Designing a minibinder for an endospore appendages core domain-containing protein

The binder covers a patch of beta strands and adjoining loops on an endospore appendages core domain-containing protein from Bacillaceae. The strands mix valine and isoleucine with polar side chains, while the loops offer proline, threonine, aspartate and exposed backbone.

Target sequence: MCNGLSCCSTKNIFQDKVCTTWQVNTPGVITIYTNNIASIVSATGYVKNDTGTDIIVVNFLRGGTVIDTLNVPPQSSVGFSEKLFDEIQVDTTGLPGSVEGEFCITVRYSM

Starting binder, 83 residues: STYDYTKEELEEILTSLFIYYANGNPIWKLRLYQVVERMTPENKKYFIRLTKREIKKAKKGKSKKSKLKYKLFKFVLKVVEEN

Folding the sequences together gives this model.
């Protein structure tokens, strides 16, 4: 357990894991993750769409610009490996009613 | 079945279609047909008005973005009017 106190000599790599549920009650966009720290070395995870019938779109952004996109089929999950993003959004624009799912990410970064 | 979109939701739909079209995400076309099928007659009337307004604005522009908007929104208008 080297969290917050370094026991390595040359380079400190930290890893954070976040898992949450997300829900959109009316069609629209929500932010599910924001990066507020230094360069991410790597990030892996998945987005799960628990919605019955509709594909959702997950956007990875840097400085407000979409740099990558996942289309997640209903009742499915899609894994990802990404870097250089500062925000992840779920976009359900045009879908009727509530849309919901899960999100997990493991982020590795150095200080 | 139909869904009664608000005016704000219809505006967001048109913007979202452009974002995905411009980014090369093929979901834009599937989403267009889905939302049009779900629109009430009143929703279609407003959406047609919105789309025509955006076509008019895009026609005056000379940027790559304006040209992409013009192309997309002409297709959108055709789909809405045909369904």
């Amino acid at each position: 357990m080297c969290n917050g106190l370094s026991c390595c000599s040359t380079k400190n790599i930290f890893q954070d894991k976040v898992c949450t549920t997300w829900q959109v009650n009316t069609p629209g966009v929500i932010t599910i993750y924001t990066n507020n720290i230094a360069s991410i070395v790597s990030a892996t995870g998945y987005v799960k769409n628990d919605t019955g019938t509709d594909i959702i779109v997950v956007n990875f952004l840097r400085g407000g610009t979409v740099i990558d996109t996942l289309n997640v089929p209903p009742q499915s999950s899609v894994g990802f490996s990404e870097k250089l993003f500062d925000e992840i959004q779920v976009d359900t624009t045009g879908l009727p009613g509530s849309v919901e799912g899960e999100f997990c990410i493991t982020v590795r970064y150095s200080m | 079945s139909t869904y009664d979109y608000t005016k704000e939701e219809l505006e967001e739909i048109l913007t979202s279609l452009f974002i995905y079209y411009a980014n090369g995400n093929p979901i834009w076309k599937l989403r267009l047909y889905q939302v049009v099928e779900r629109m009430t007659p009143e929703n279609k009337k407003y959406f047609i008005r919105l789309t025509k307004r955006e076509i008019k604005k895009a026609k005056k522009g000379k940027s790559k973005k304006s040209k992409l908007k013009y192309k997309l929104f002409k297709f959108v208008l055709k789909v809405v009017e045909e369904n």

The binder meets this surface mainly through its first two helices and the loops beside them. All structures and binding outcomes here are computed, not measured. Each candidate makes one or two replacements in the current lead, which is the best binder so far and initially the starting design. Residues belong to the binder unless marked as the target's.

1. Computationally, the binder carrying Asn25Leu and Arg31Phe binds far less favorably than the starting design. Loop residue Asn25 hydrogen-bonds to target Asn71, while Arg31, in helix 2, bonds to the backbone of target Ile55 and rests against target Leu95. The candidate cannot be placed reliably on the target. Neither new side chain can form those bonds, a plausible cause, though their effects cannot be separated.

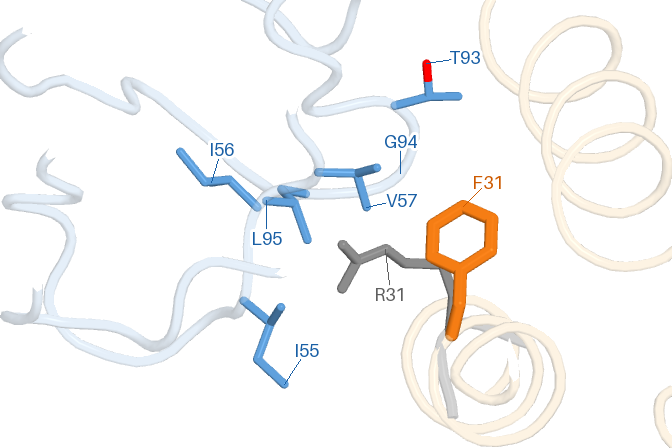
Arg31Phe laid onto the starting pose, with the old side chain gray, the new one orange, and target residues including Ile55, Gly94 and Leu95 blue. Here and below, any dashes link polar atoms that lie close in one sampled model; the description keeps to bonds found in a majority of the models.

2. Of the current lead and the candidate with Glu9Leu and Gln34Ala, the better predicted binder is the lead. In helix 1, leucine meets target Pro27 as glutamate does. In helix 2, alanine gives up a faint contact with target Asp54 and Leu95. Arg31 also leaves target Ile55 and Leu95 for target Asp91, a rearrangement that may account for the loss.

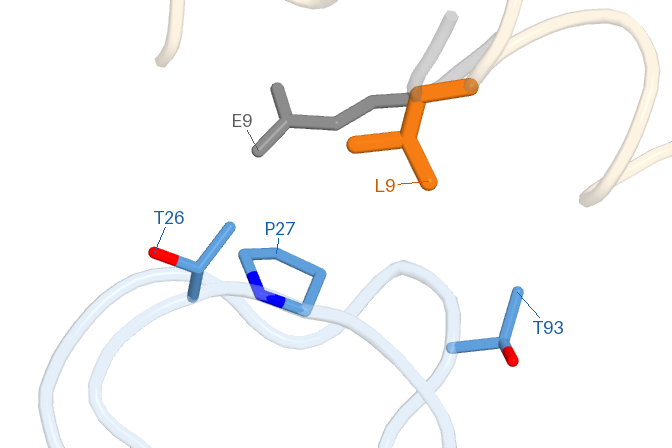
Glu9Leu beside target Thr26, Pro27 and Thr93.

3. With Tyr5Lys and Ile27Leu, predicted affinity decreases sharply. Loop residue Tyr5 lies against target Gly94 and hydrogen-bonds to its backbone, and Ile27, in helix 2, covers target Ile55 and Val57. No dependable binding arrangement emerges for the candidate. Losing the aromatic ring or changing the branching of the hydrophobic side chain could each spoil the fit.

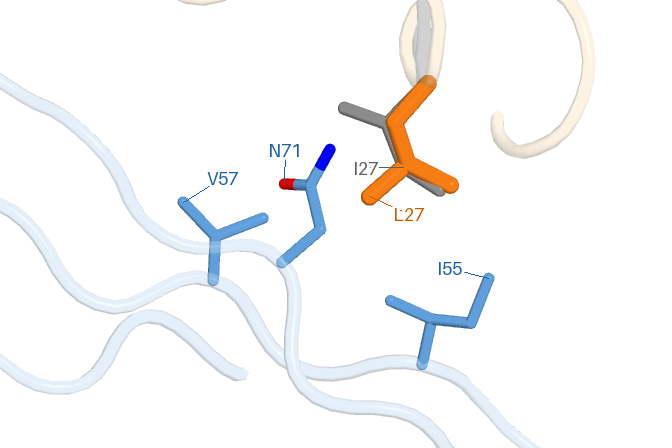
Ile27Leu beside target Ile55, Val57 and Asn71.

4. Against the current lead, Pro41Lys is predicted to roughly tie on binding. Position 41 lies in helix 3, where neither proline nor lysine keeps contact with the target, which probably explains the indifference. The replacement is not kept.

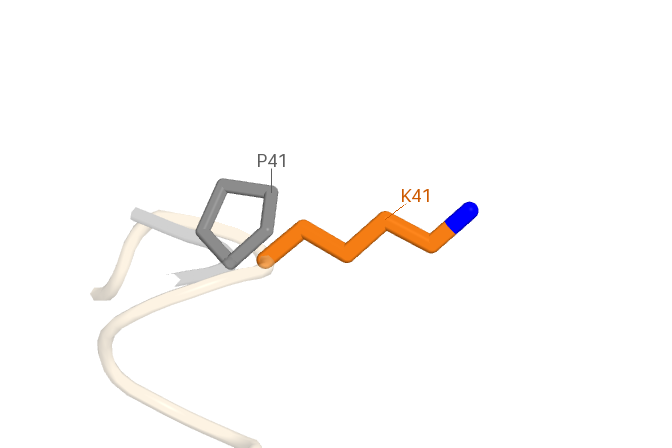
Pro41Lys, with no target residue near enough to draw.

5. Given Arg38Glu, the binder is expected to bind far less readily. Arg38, in helix 2, forms a salt bridge with target Asp54 and leans on target Pro96. With glutamate, the modelled complex becomes uncertain. This replacement stands alone, so the loss belongs to position 38, presumably because attraction to the aspartate turns into repulsion.

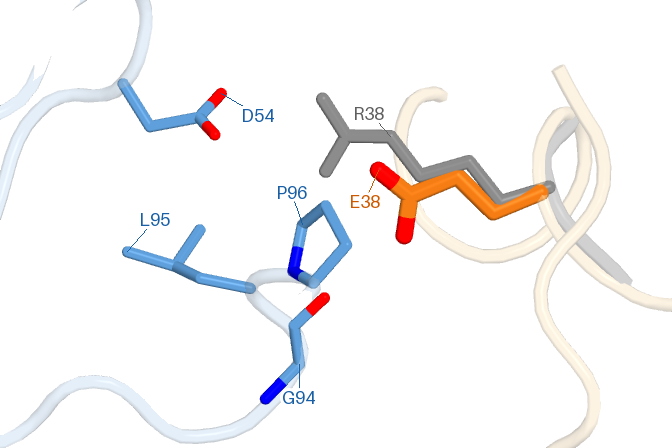
Arg38Glu laid onto the earlier pose, near target Asp54, Gly94, Leu95 and Pro96.

6. Judged against the current lead, Glu37Phe confers greatly improved predicted binding. Neither side chain at this helix 2 position steadily touches the target. Elsewhere, Ile13 gains contact with target Thr93, Ser16 gains hydrogen bonds to target Asp91 and Thr93, and Tyr20 loses its bond to target Asn59. The benefit seems indirect, perhaps through better seating of helix 1. This candidate becomes the lead.

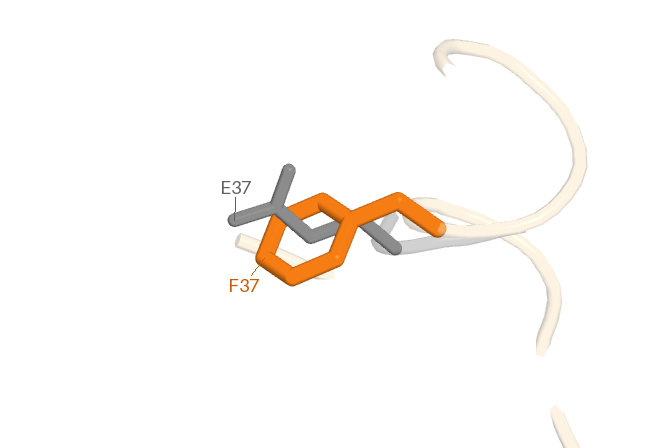
Glu37Phe, with no target residue near enough to draw.

7. The binder carrying Ser16Tyr and Ile27His is computed to bind much less favorably than the current lead. Ser16, in helix 1, bonds to target Asp91 and Thr93, while Ile27 touches target Ile55, Val57 and Asn71. The candidate finds no convincing placement. Tyrosine may crowd a site suited to serine, and histidine may be too polar for the hydrophobic patch.

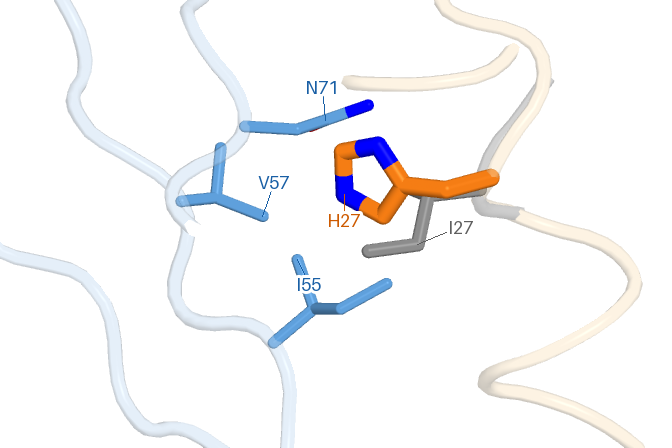
Ile27His laid onto the earlier pose, near target Ile55, Val57 and Asn71.

8. Between the current lead and the candidate with Asn25Leu and Gln34His, the prediction favors the lead by far. In the lead, Asn25 bonds to target Thr69 and Asn71, whereas Gln34 only grazes target Asp54 and Leu95. As with the earlier Asn25Leu pairing, no reliable complex results. Suspicion falls on leucine's lack of a polar group, although neither candidate isolates it.

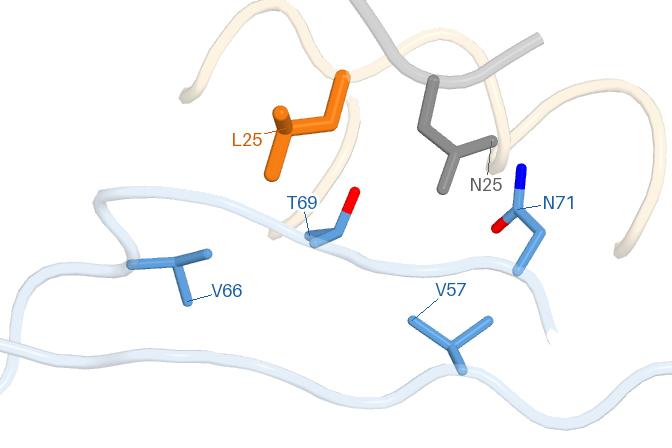
Asn25Leu beside target Val57, Val66, Thr69 and Asn71.

9. With Glu9Gln and Leu30His, modelled affinity decreases. Position 9 loosens from target Pro27, and position 30, in helix 2, only brushes target Ile55 before and after. The contacts that Ile13 and Ser16 gain in candidate 6 disappear, which suggests that the cost arises further along helix 1.

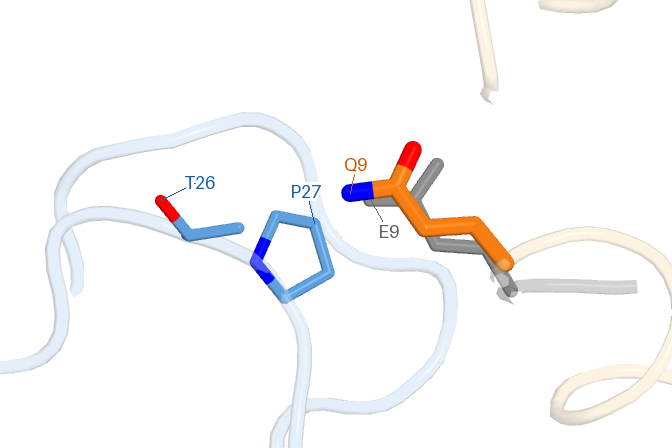
Glu9Gln beside target Thr26 and Pro27.

10. Against the current lead, Thr15Asn with Tyr20Trp wins on predicted binding. Both sit in helix 1, where position 15 has no lasting target contact in either form. Tryptophan lies on target Val57 and Asp91 as tyrosine does, but without the hydrogen bond to that aspartate, and Ile27 loses contact with target Asn71. The larger ring may cover the strands better, though its share is not isolated. Both replacements are carried forward.

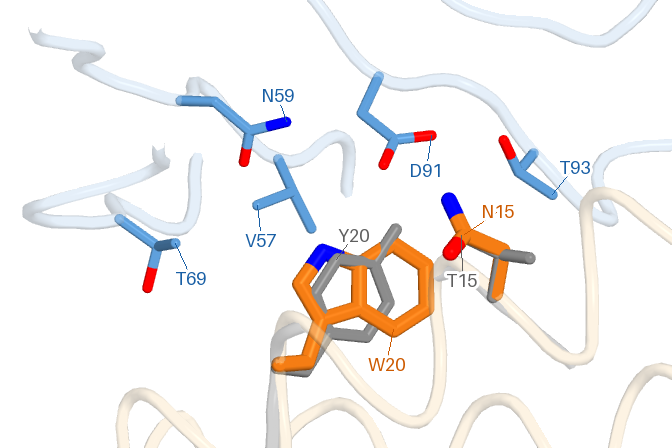
Tyr20Trp and Thr15Asn, with target Val57, Asn59, Thr69, Asp91 and Thr93.

11. Given Glu12Leu and Ile19His, both in helix 1, the binder is expected to bind less readily. Leucine settles against target Gly28 and Thr93, which glutamate only skims, but histidine abandons isoleucine's hydrophobic contact with target Val66. Glu9 also parts from target Pro27, and Asn23 and Asn25 from target Thr69. These losses apparently outweigh the gain.

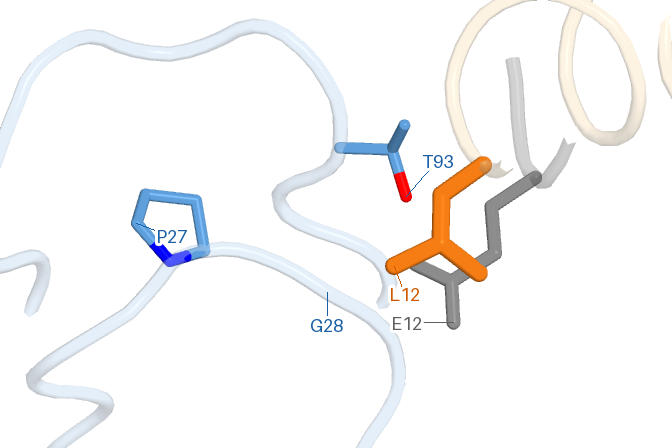
Glu12Leu beside target Pro27, Gly28 and Thr93.

12. Judged against the current lead, Tyr5Asn with Ile27Asn confers greatly diminished predicted binding. The binder's position on the target becomes uncertain. Asparagine is probably too short to replace tyrosine at target Gly94 and too polar to replace isoleucine over target Ile55 and Val57. Either mismatch could dominate.

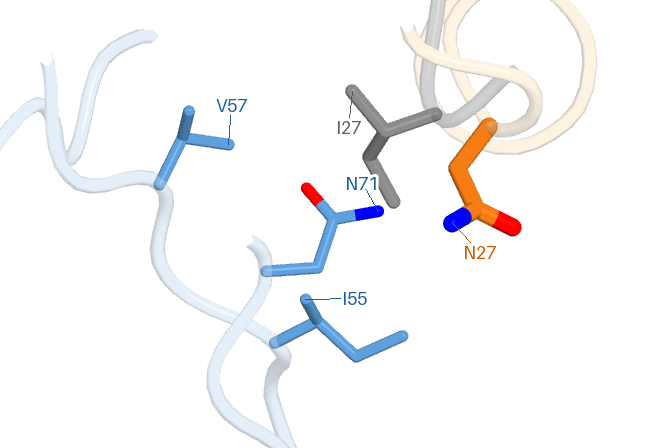
Ile27Asn laid onto the earlier pose, near target Ile55, Val57 and Asn71.

13. Computationally, the binder carrying Tyr5Ser and Trp20Ser binds less favorably than the current lead. The small serines lose the rings' contacts, with target Gly94 at position 5 and with target Val57 and Asp91 at position 20. Tyr3 also leaves target Pro96, Glu9 leaves target Pro27, and Ser16 loses its bond to target Thr93. A complex is still predicted without Tyr5, hinting that Ile27 matters in the larger losses of candidates 3 and 12.

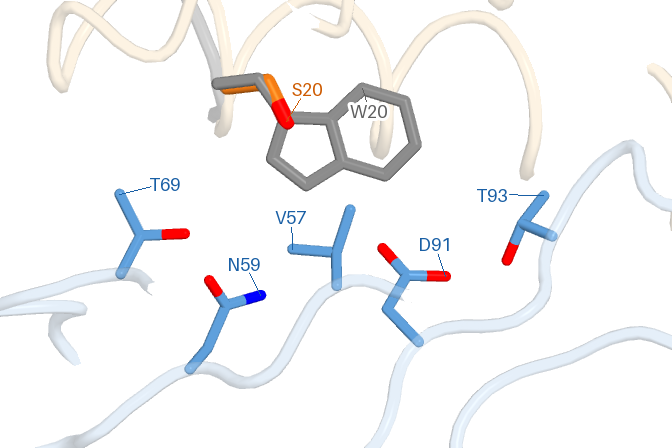
Trp20Ser beside target Val57, Asn59, Thr69, Asp91 and Thr93.

14. Of the current lead and the candidate with Glu12Asp and Arg31Phe, the lead is much the better predicted binder. Glu12 scarcely reaches the target, but Arg31 bonds to the backbone of target Ile55 and Thr93 and lies along target Gly94 and Leu95. This Arg31Phe pairing also yields no trustworthy complex, which points to the arginine without proving its role.

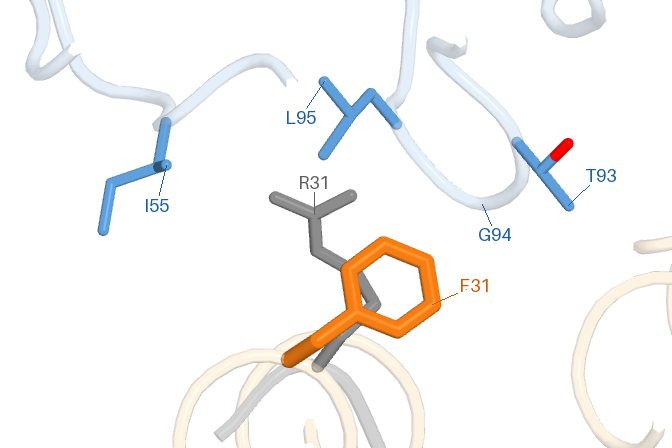
Arg31Phe beside target Ile55, Thr93, Gly94 and Leu95.

15. With Glu9Met and Glu12Gln, predicted affinity increases. Methionine only brushes target Thr26 and Pro27, where glutamate sits against the proline. Glutamine turns a marginal contact at position 12 into packing against target Val29 and Thr93. That closer fit may help, as may removing negative charge near a surface bearing aspartates. Both replacements enter the lead.

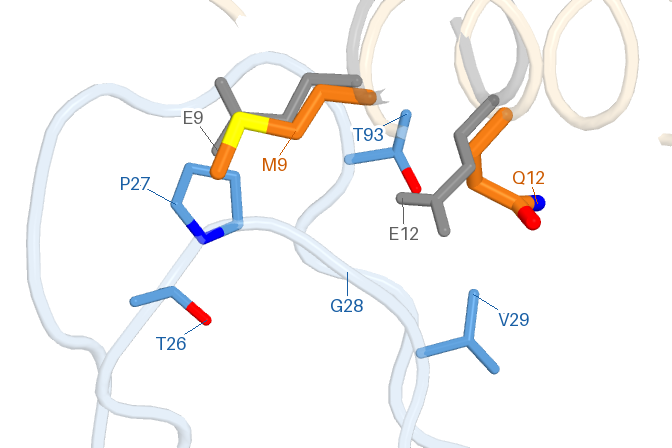
Glu12Gln and Glu9Met, with target Thr26, Pro27, Gly28, Val29 and Thr93.

16. Against the current lead, Ile19Arg with Asn25Arg loses heavily on predicted binding. Ile19 rests on target Val66 and Asn25 bonds to target Thr69 and Asn71, but the candidate has no well-defined bound position. Long, charged arginines plausibly suit neither the hydrophobic contact nor the compact polar site.

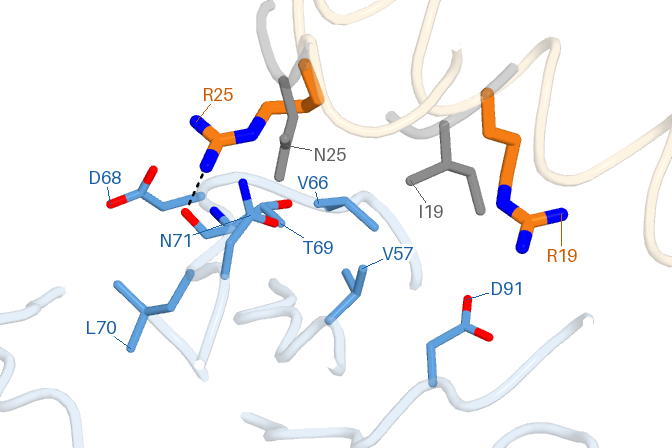
Asn25Arg and Ile19Arg, with target residues including Val66, Asp68, Thr69 and Asn71.

17. Given Asn25Ser, the binder is expected to bind less readily. Serine keeps the hydrogen bond to target Asn71 but drops the one to target Thr69. Polarity alone therefore seems insufficient, and asparagine's longer amide probably spans the site better. The lead is unchanged.

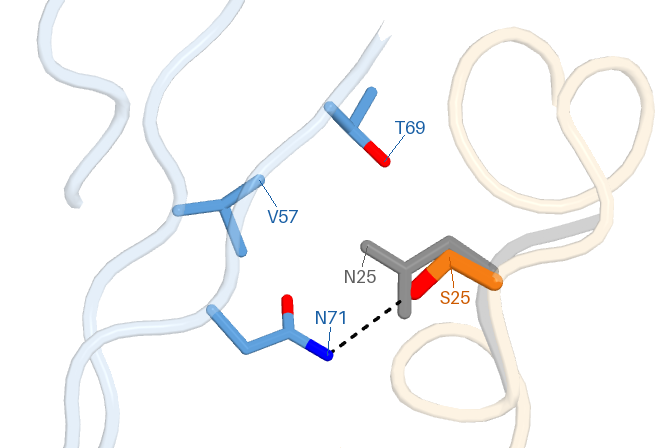
Asn25Ser beside target Val57, Thr69 and Asn71.

The best design overall is candidate 15, which carries Glu9Met, Glu12Gln, Thr15Asn, Tyr20Trp and Glu37Phe. It is predicted to bind far better than the starting design, and its interface is modelled with confidence.

Final sequence: STYDYTKEMLEQILNSLFIWYANGNPIWKLRLYQVVFRMTPENKKYFIRLTKREIKKAKKGKSKKSKLKYKLFKFVLKVVEEN

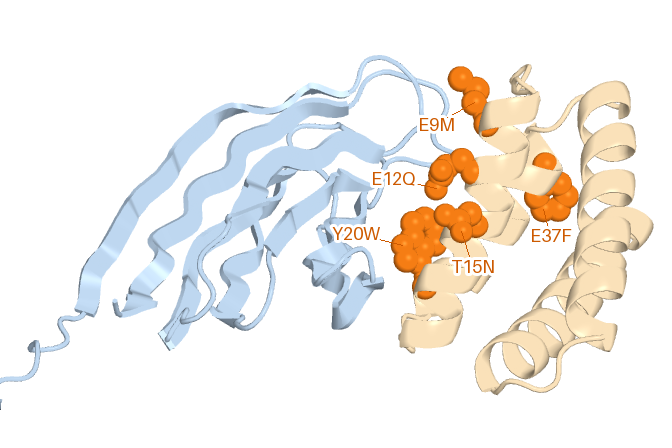
The final complex, with the target pale blue, the binder pale orange, and side chains that differ from the start as orange spheres.

At the target's loops, the predictions favor arginines and tyrosines. Arg38 pairs with target Asp54, Arg31 bonds to the backbone of target Ile55 and Thr93, and Tyr3 and Tyr5 cover target Pro96 and Gly94, with Ile13 and Val35 also packing on that glycine. Over the strands, they favor hydrophobic side chains: Ile27 on target Ile55 and Val57, Trp20 on target Val57, and Ile19 on target Val66. Compact polar residues complete the interface, with Ser16 at target Asp91 and Thr93 and Asn25 at target Thr69 and Asn71. The predictions also favor Met9 together with Gln12, and phenylalanine at position 37, outside the contact surface.

The clearest things to avoid, each tested alone, are a negative charge at position 38 and shortening Asn25 to serine. Paired replacements suggest, less firmly, avoiding phenylalanine at 31, bulk at 16, leucine or arginine at 25, polar or charged residues at 19, loss of the rings at 5 and 20, and even a conservative change to Ile27.